A minibinder against a DUF4825 domain-containing protein

The starting design is an 85-residue minibinder that lays two helices across several strands and a loop of its target, a DUF4825 domain-containing protein. All structures and binding effects described here are computed, not measured.

Target sequence: MKNTFKIILFVAVIASMTSCKANKYSFLNDYPTKNVPLVDSTNFSNHVEGKLLTKSQQELLKLPSIFEEQLNGKNAKIGVSYLPKISENFQSVVYYFYPNNTELISMLVTYDKQFNIINSQVLAYDEIADGMLKTTSTLNKNSIELVEYISDSPSTIIFNILEDGNITRD

Starting design: SERIYRLVQELAERIEKRHGVTIEVELTPLPDELLLVEARVDGKEYKEFIVPFDLRDPEPSYADIRDLLREIRRNLDELIARVRQ

In silico complex, binder last:
């Protein structure tokens, strides 16, 4: 086989793989984008369940690696709430999911440009069993202000969103 | 702490109201940051269980409090189911 033929075939494969990656994630274009700052106060009263992610879509988004611990290995009903416009350096998706039928979580996941997970952070939590626990947040370009309620008593935590998509707490 | 005991009592009161039962819960600290929880429903069904929780911690995390309340709730639901058999 000539070296010129091998080079042409290699370039064609790379171009095809790049195109497939773009098409694989195009389903995310169907979800709303939101500018920051924004408040995430997702709860059972204000939440409207949309089209849930298929198992194939969950795999593409690497979600089993995040949710296996939280969902005890169960297949979760997971949907996309919105795509927040945080940075040009990384991709951001906010998911909703149900650990069980009485709990609802909103979670930010940051991804590199190859859709590898960088970090994840809860933005909201609601439970309708007892109503004692609730979490809300304000999502900013460089920070997350998380407010956790126990029996209506708030406690605030500040997280930093780094330029690479990592999320840290001092 | 007094905060944790008050939160557990508030949880029990909400469950009592929702199910029409009477609940008694007692918390006893154990060594190694464990907590013994004793629960009784309608003076009949009894359960004890151990939760990883340091009752002497002046600043328990939100996650530790959440996990404690969820575990107590789960066990109370089981007891209520036994009462209603």

On the binder's first helix, Leu7, Glu10, Leu11 and Arg14 gather around the target's Met132, while Arg18 pairs with Asp130 in the same loop. The second helix covers the target's Leu133 and Ile150 and forms salt bridges with Glu103 and Asp130. Throughout, residues numbered 100 or above are the target's, and the rest are the binder's.

1. Arg14Met with Leu69Tyr comes out behind the starting design in the prediction. Arg14 hydrogen-bonds to the backbone of the target's Asp130 and Gly131, which methionine's side chain cannot do, while Leu69 only grazes Met132 and Leu133. The variant cannot be placed reliably, so either the lost bonds or tyrosine's bulk could be responsible.

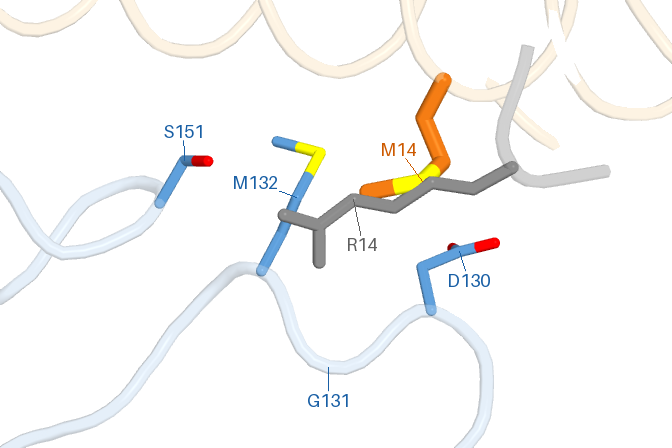
Arg14Met near the target's Asp130, Gly131 and Met132, with the old side chain gray, the new one orange and target residues blue. Dashes in these pictures mark polar contacts in a single prediction; the description keeps to bonds found in a majority of the models.

2. Asn75Glu comes out level with the start. Neither side chain keeps a lasting contact with the target from this second-helix position, which probably explains why the added charge makes little difference.

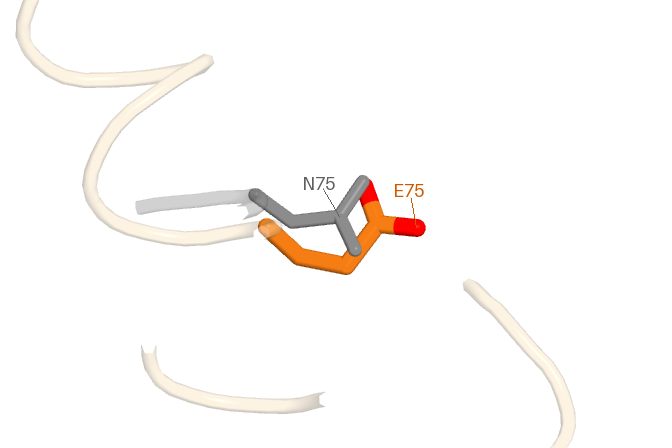
Asn75Glu, with no target residue near enough to draw.

3. Glu10Met with Arg73Gln leaves the prediction about where it was. Met10 gives up a hydrogen bond to the target's Ser151, and Gln73 stays against Ala129 but loses the Asp130 salt bridge. Other binder residues may compensate: Arg14 picks up Ser151, and Arg70 reaches Thr102 and Glu127.

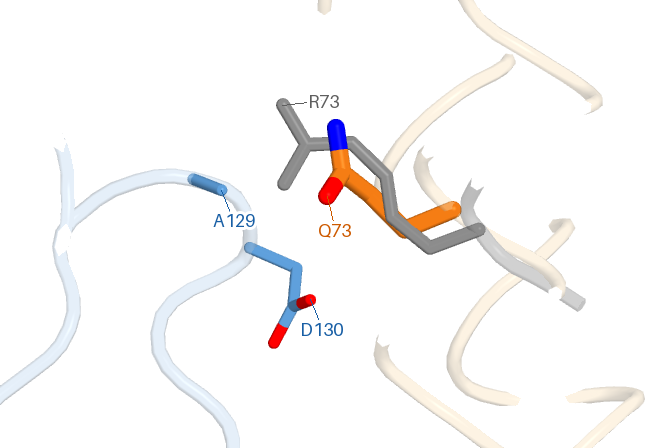
Arg73Gln beside the target's Ala129 and Asp130.

4. Arg73Tyr ties with the starting design. The ring rests on the target's Ala129 without replacing the charge pair with Asp130, and Arg18 gains a hydrogen bond to the Ile128 backbone. The salt bridge from position 73 appears dispensable in this pose.

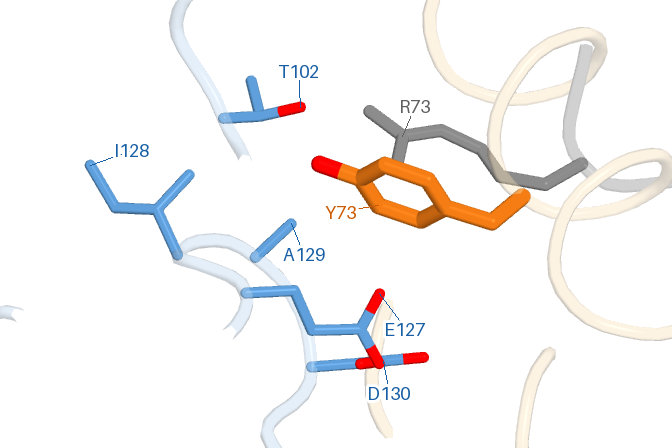
Arg73Tyr with the target's Thr102 and Glu127 through Asp130.

5. For Ile65Phe, the prediction is essentially unchanged. Both hydrophobic side chains lie against the target's Ile150. Binder neighbors on the second helix add contacts with Lys134, Tyr125 and Met132, but these bring no evident benefit.

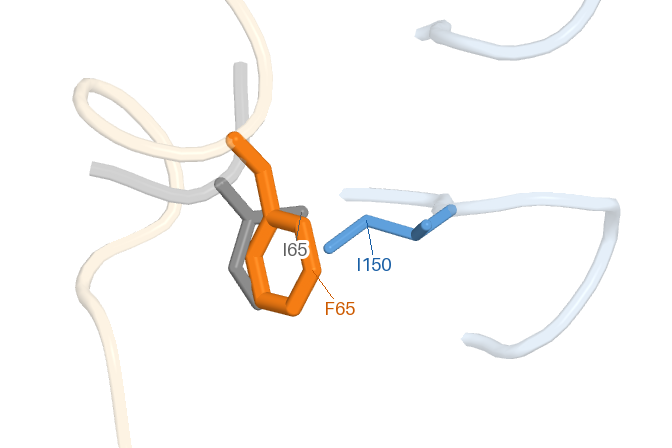
Ile65Phe next to the target's Ile150.

6. Leu7Glu comes out even with the start. Glutamate keeps contact with the target's Ile150, leaves Met132 and takes over the Ser151 hydrogen bond from Glu10, while Arg14 gains a salt bridge with Asp152. Polar gains may offset the lost packing.

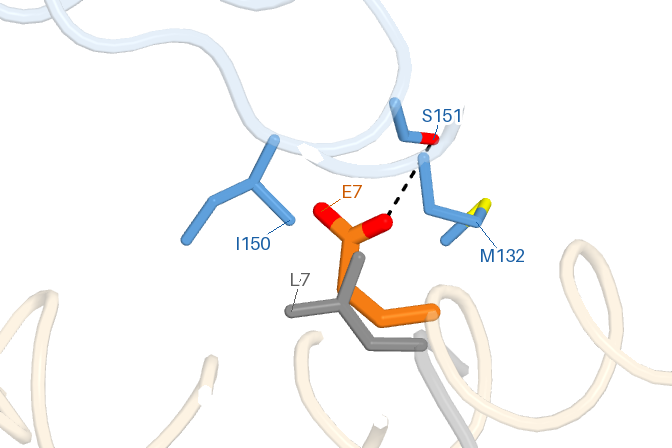
Leu7Glu among the target's Met132, Ile150 and Ser151.

7. Glu10His, Leu11Val, Ile65Val and Arg73Lys together come out far behind in the prediction. The original residues touch the target's Ala129, Asp130, Met132, Ile150 and Ser151. Two shorter side chains could thin the hydrophobic contact on both helices at once, but without a trustworthy pose no single cause can be assigned.

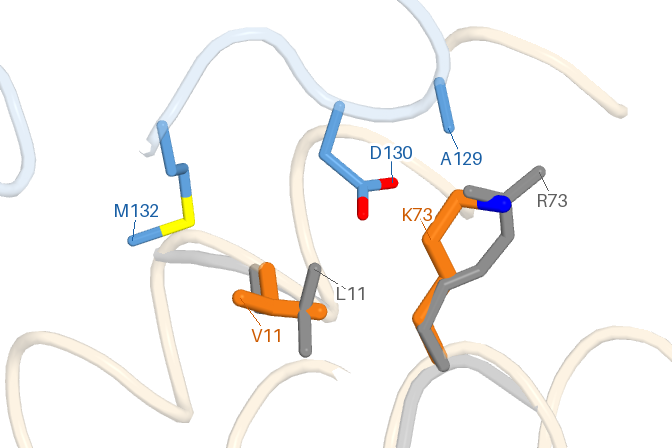
Arg73Lys and Leu11Val, laid onto the earlier design's pose, near the target's Ala129, Asp130 and Met132.

8. Combining Arg14Phe, Arg18His, Arg70Gln and Arg73Lys puts the variant behind the start. The replaced arginines bond to the target's loop backbone or pair with Asp130 and Glu103. Less positive charge plausibly suits this acidic surface poorly, though the new pose is too uncertain to confirm that.

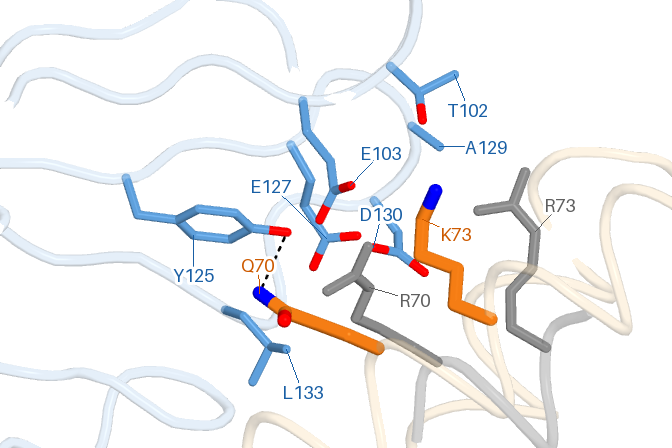
Arg73Lys and Arg70Gln with target residues including Glu103, Glu127 and Asp130.

9. A variant carrying Leu11Val, Arg18Leu, Arg70Glu and Arg73Lys falls behind in the prediction. Leucine cannot keep Arg18's salt bridge with the target's Asp130, and Glu70 may repel Glu103, the former partner of Arg70. No dependable pose is available to check either idea. The starting design remains the running best.

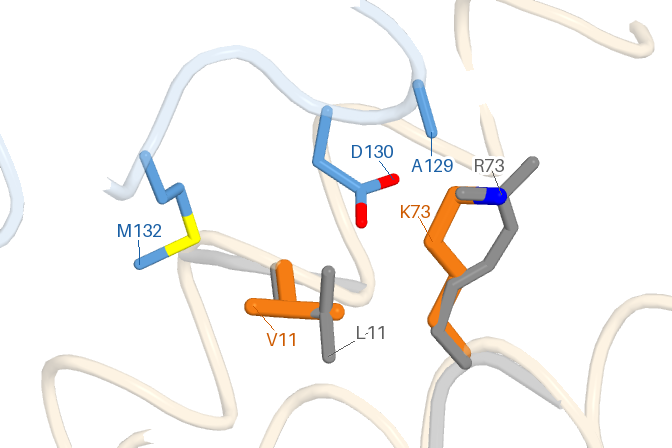
Arg73Lys and Leu11Val beside the target's Ala129, Asp130 and Met132, with the variant overlaid on the earlier pose.

10. Leu7Tyr with Tyr62Phe comes out far ahead in the prediction, and both mutations enter the running best. Tyr7 stays on the target's Ile150 but leaves Met132. Phe62 retains Leu133, Glu148 and Ile150 and adds Tyr125, which Arg66 now also touches. A ring without the hydroxyl may settle better on this largely hydrophobic patch, but the two mutations' contributions cannot be separated.

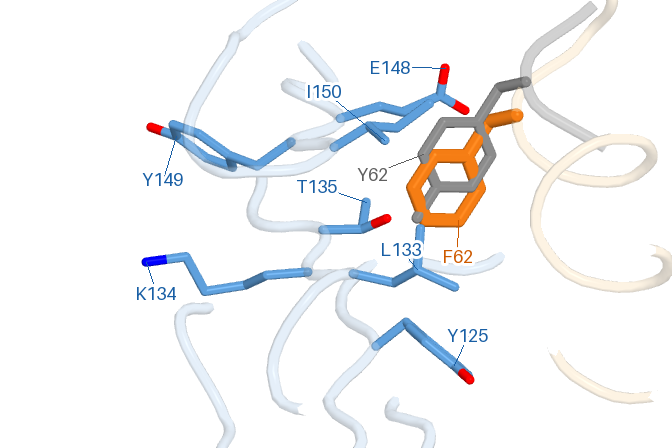
Tyr62Phe with target residues including Tyr125, Leu133, Glu148 and Ile150.

11. Tyr7Ala, Arg18Leu, Phe62Leu and Arg66Tyr come out behind the running best. The binder shifts, and Tyr66 spreads over the target's strands, hydrogen-bonding to Thr135. However, Ala7 loses Ile150, Leu62 rests only on Ser155, and positions 18 and 73 no longer pair with Asp130. The binder's Asp67 also approaches the like-charged Glu148. These costs may outweigh anything the new ring offers.

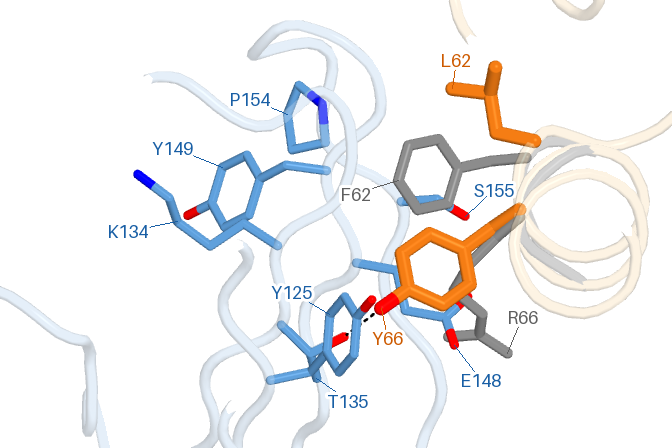
Arg66Tyr and Phe62Leu near the target's Thr135, Glu148 and Ser155, with the old binder laid onto the new pose.

12. Phe62Glu comes out ahead in the prediction and is carried forward. Glutamate gives up the ring's packing and merely brushes the target's Ile150 and Ser155. The binder moves, bringing Arg66 against Glu148 and into a hydrogen bond with Thr135, while Arg18 loses its Asp130 salt bridge. The new seating may be what helps, since Glu62's own contacts do not explain the gain.

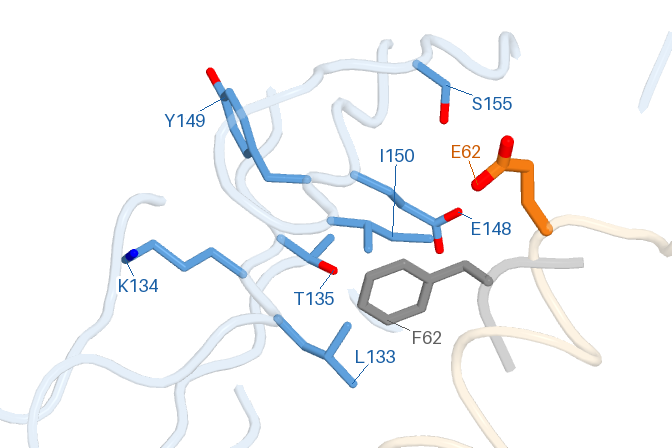
Phe62Glu with target residues including Leu133, Glu148, Ile150 and Ser155.

13. With Leu69Met, Arg73Lys, Arg74His and Asp77Glu, the design drops far behind in the prediction. Positions 69 and 77 keep much the same contacts. Lys73 preserves the salt bridge that Arg73 now makes with the target's Glu127, but trades a hydrogen bond to the Ile128 backbone for one to Thr102. His74 replaces a salt bridge to Glu103 with hydrogen bonds to Asn100 and Glu103. Weaker charge pairing may contribute, although the contacts hardly account for so large a drop.

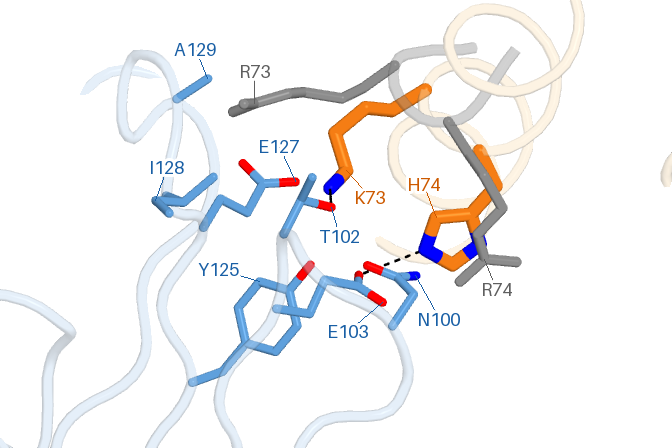
Arg73Lys and Arg74His near the target's Asn100, Thr102, Glu103 and Glu127.

14. Glu59Asn, Glu62His, Ala63Ser and Arg66Phe come out ahead, and all four join the running best. His62 lies against the target's Ile150 and Ser155 and hydrogen-bonds to the backbone of Glu148 and Ser153. Ser63 adds a hydrogen bond to Glu148. Phe66 surrenders arginine's polar bonds but covers Tyr125, Leu133, Lys134 and Glu148 through Ile150. Position 59, in a binder loop, stays clear of the target. Fuller coverage of the strands probably explains the joint gain.

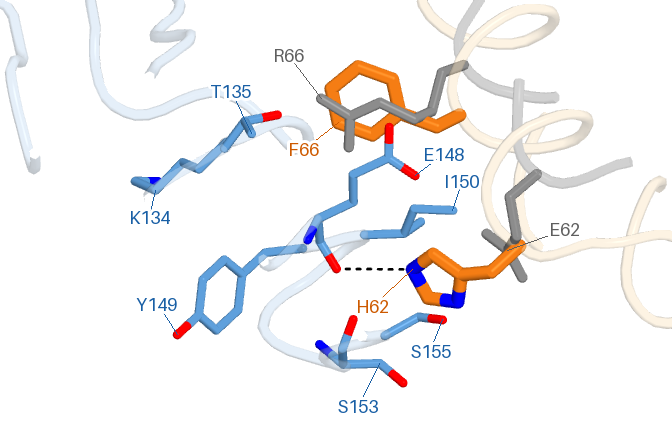
Arg66Phe and Glu62His with target residues including Lys134, Glu148, Ile150 and Ser153.

15. The prediction places Tyr7Ala, Arg14Met, His62Val and Arg70Lys behind the running best. Ala7 loses most of its packing, Met14 and Val62 lose hydrogen bonds to the target's backbone, and Lys70 touches Tyr125 without pairing with Glu103. Any of these losses could contribute, and none of the mutations is kept.

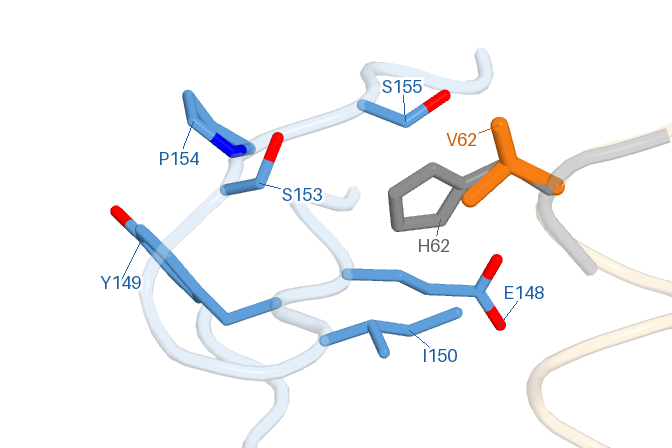
His62Val near the target's Glu148, Ile150, Ser153 and Ser155.

The best design overall is variant 14, which comes out far ahead of the start in the prediction and has a confidently modelled interface. Its net mutations are Leu7Tyr, Glu59Asn, Tyr62His, Ala63Ser and Arg66Phe.

Final design: SERIYRYVQELAERIEKRHGVTIEVELTPLPDELLLVEARVDGKEYKEFIVPFDLRDPNPSHSDIFDLLREIRRNLDELIARVRQ

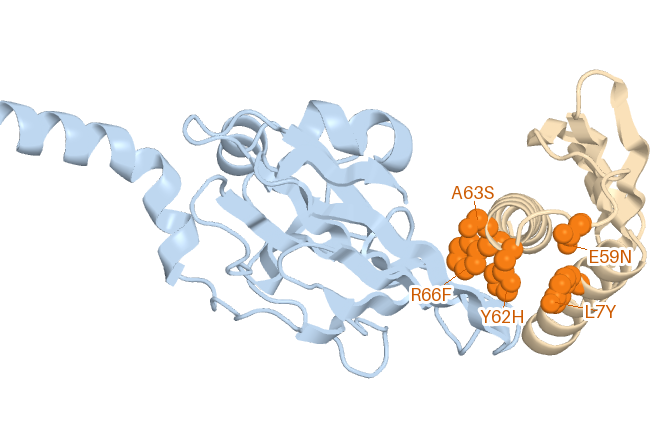
The final complex, with the target pale blue, the binder pale orange and side chains that differ from the start as orange spheres.

Against this target, the predictions favor hydrophobic cover over Met132, Leu133 and Ile150, supplied by the binder's Tyr7, Leu11, Ile65, Phe66 and Leu69. Extra bulk at 65 adds nothing evident, and an aromatic at 66 appears to depend on its surroundings. Position 62 need not be hydrophobic: glutamate comes out ahead of phenylalanine, and the best design uses a histidine that bonds to the target's backbone, with Ser63 reaching Glu148 beside it.

Around that patch, the predictions favor keeping Arg14 against the loop backbone and arginines at 70, 73 and 74 facing the target's Glu103 and Glu127. Salt bridges to Asp130 seem less important. The changes to avoid, judging from variants with several mutations, are shrinking multiple packing side chains together and stripping multiple arginines from the interface, even when lysine preserves some of the charge.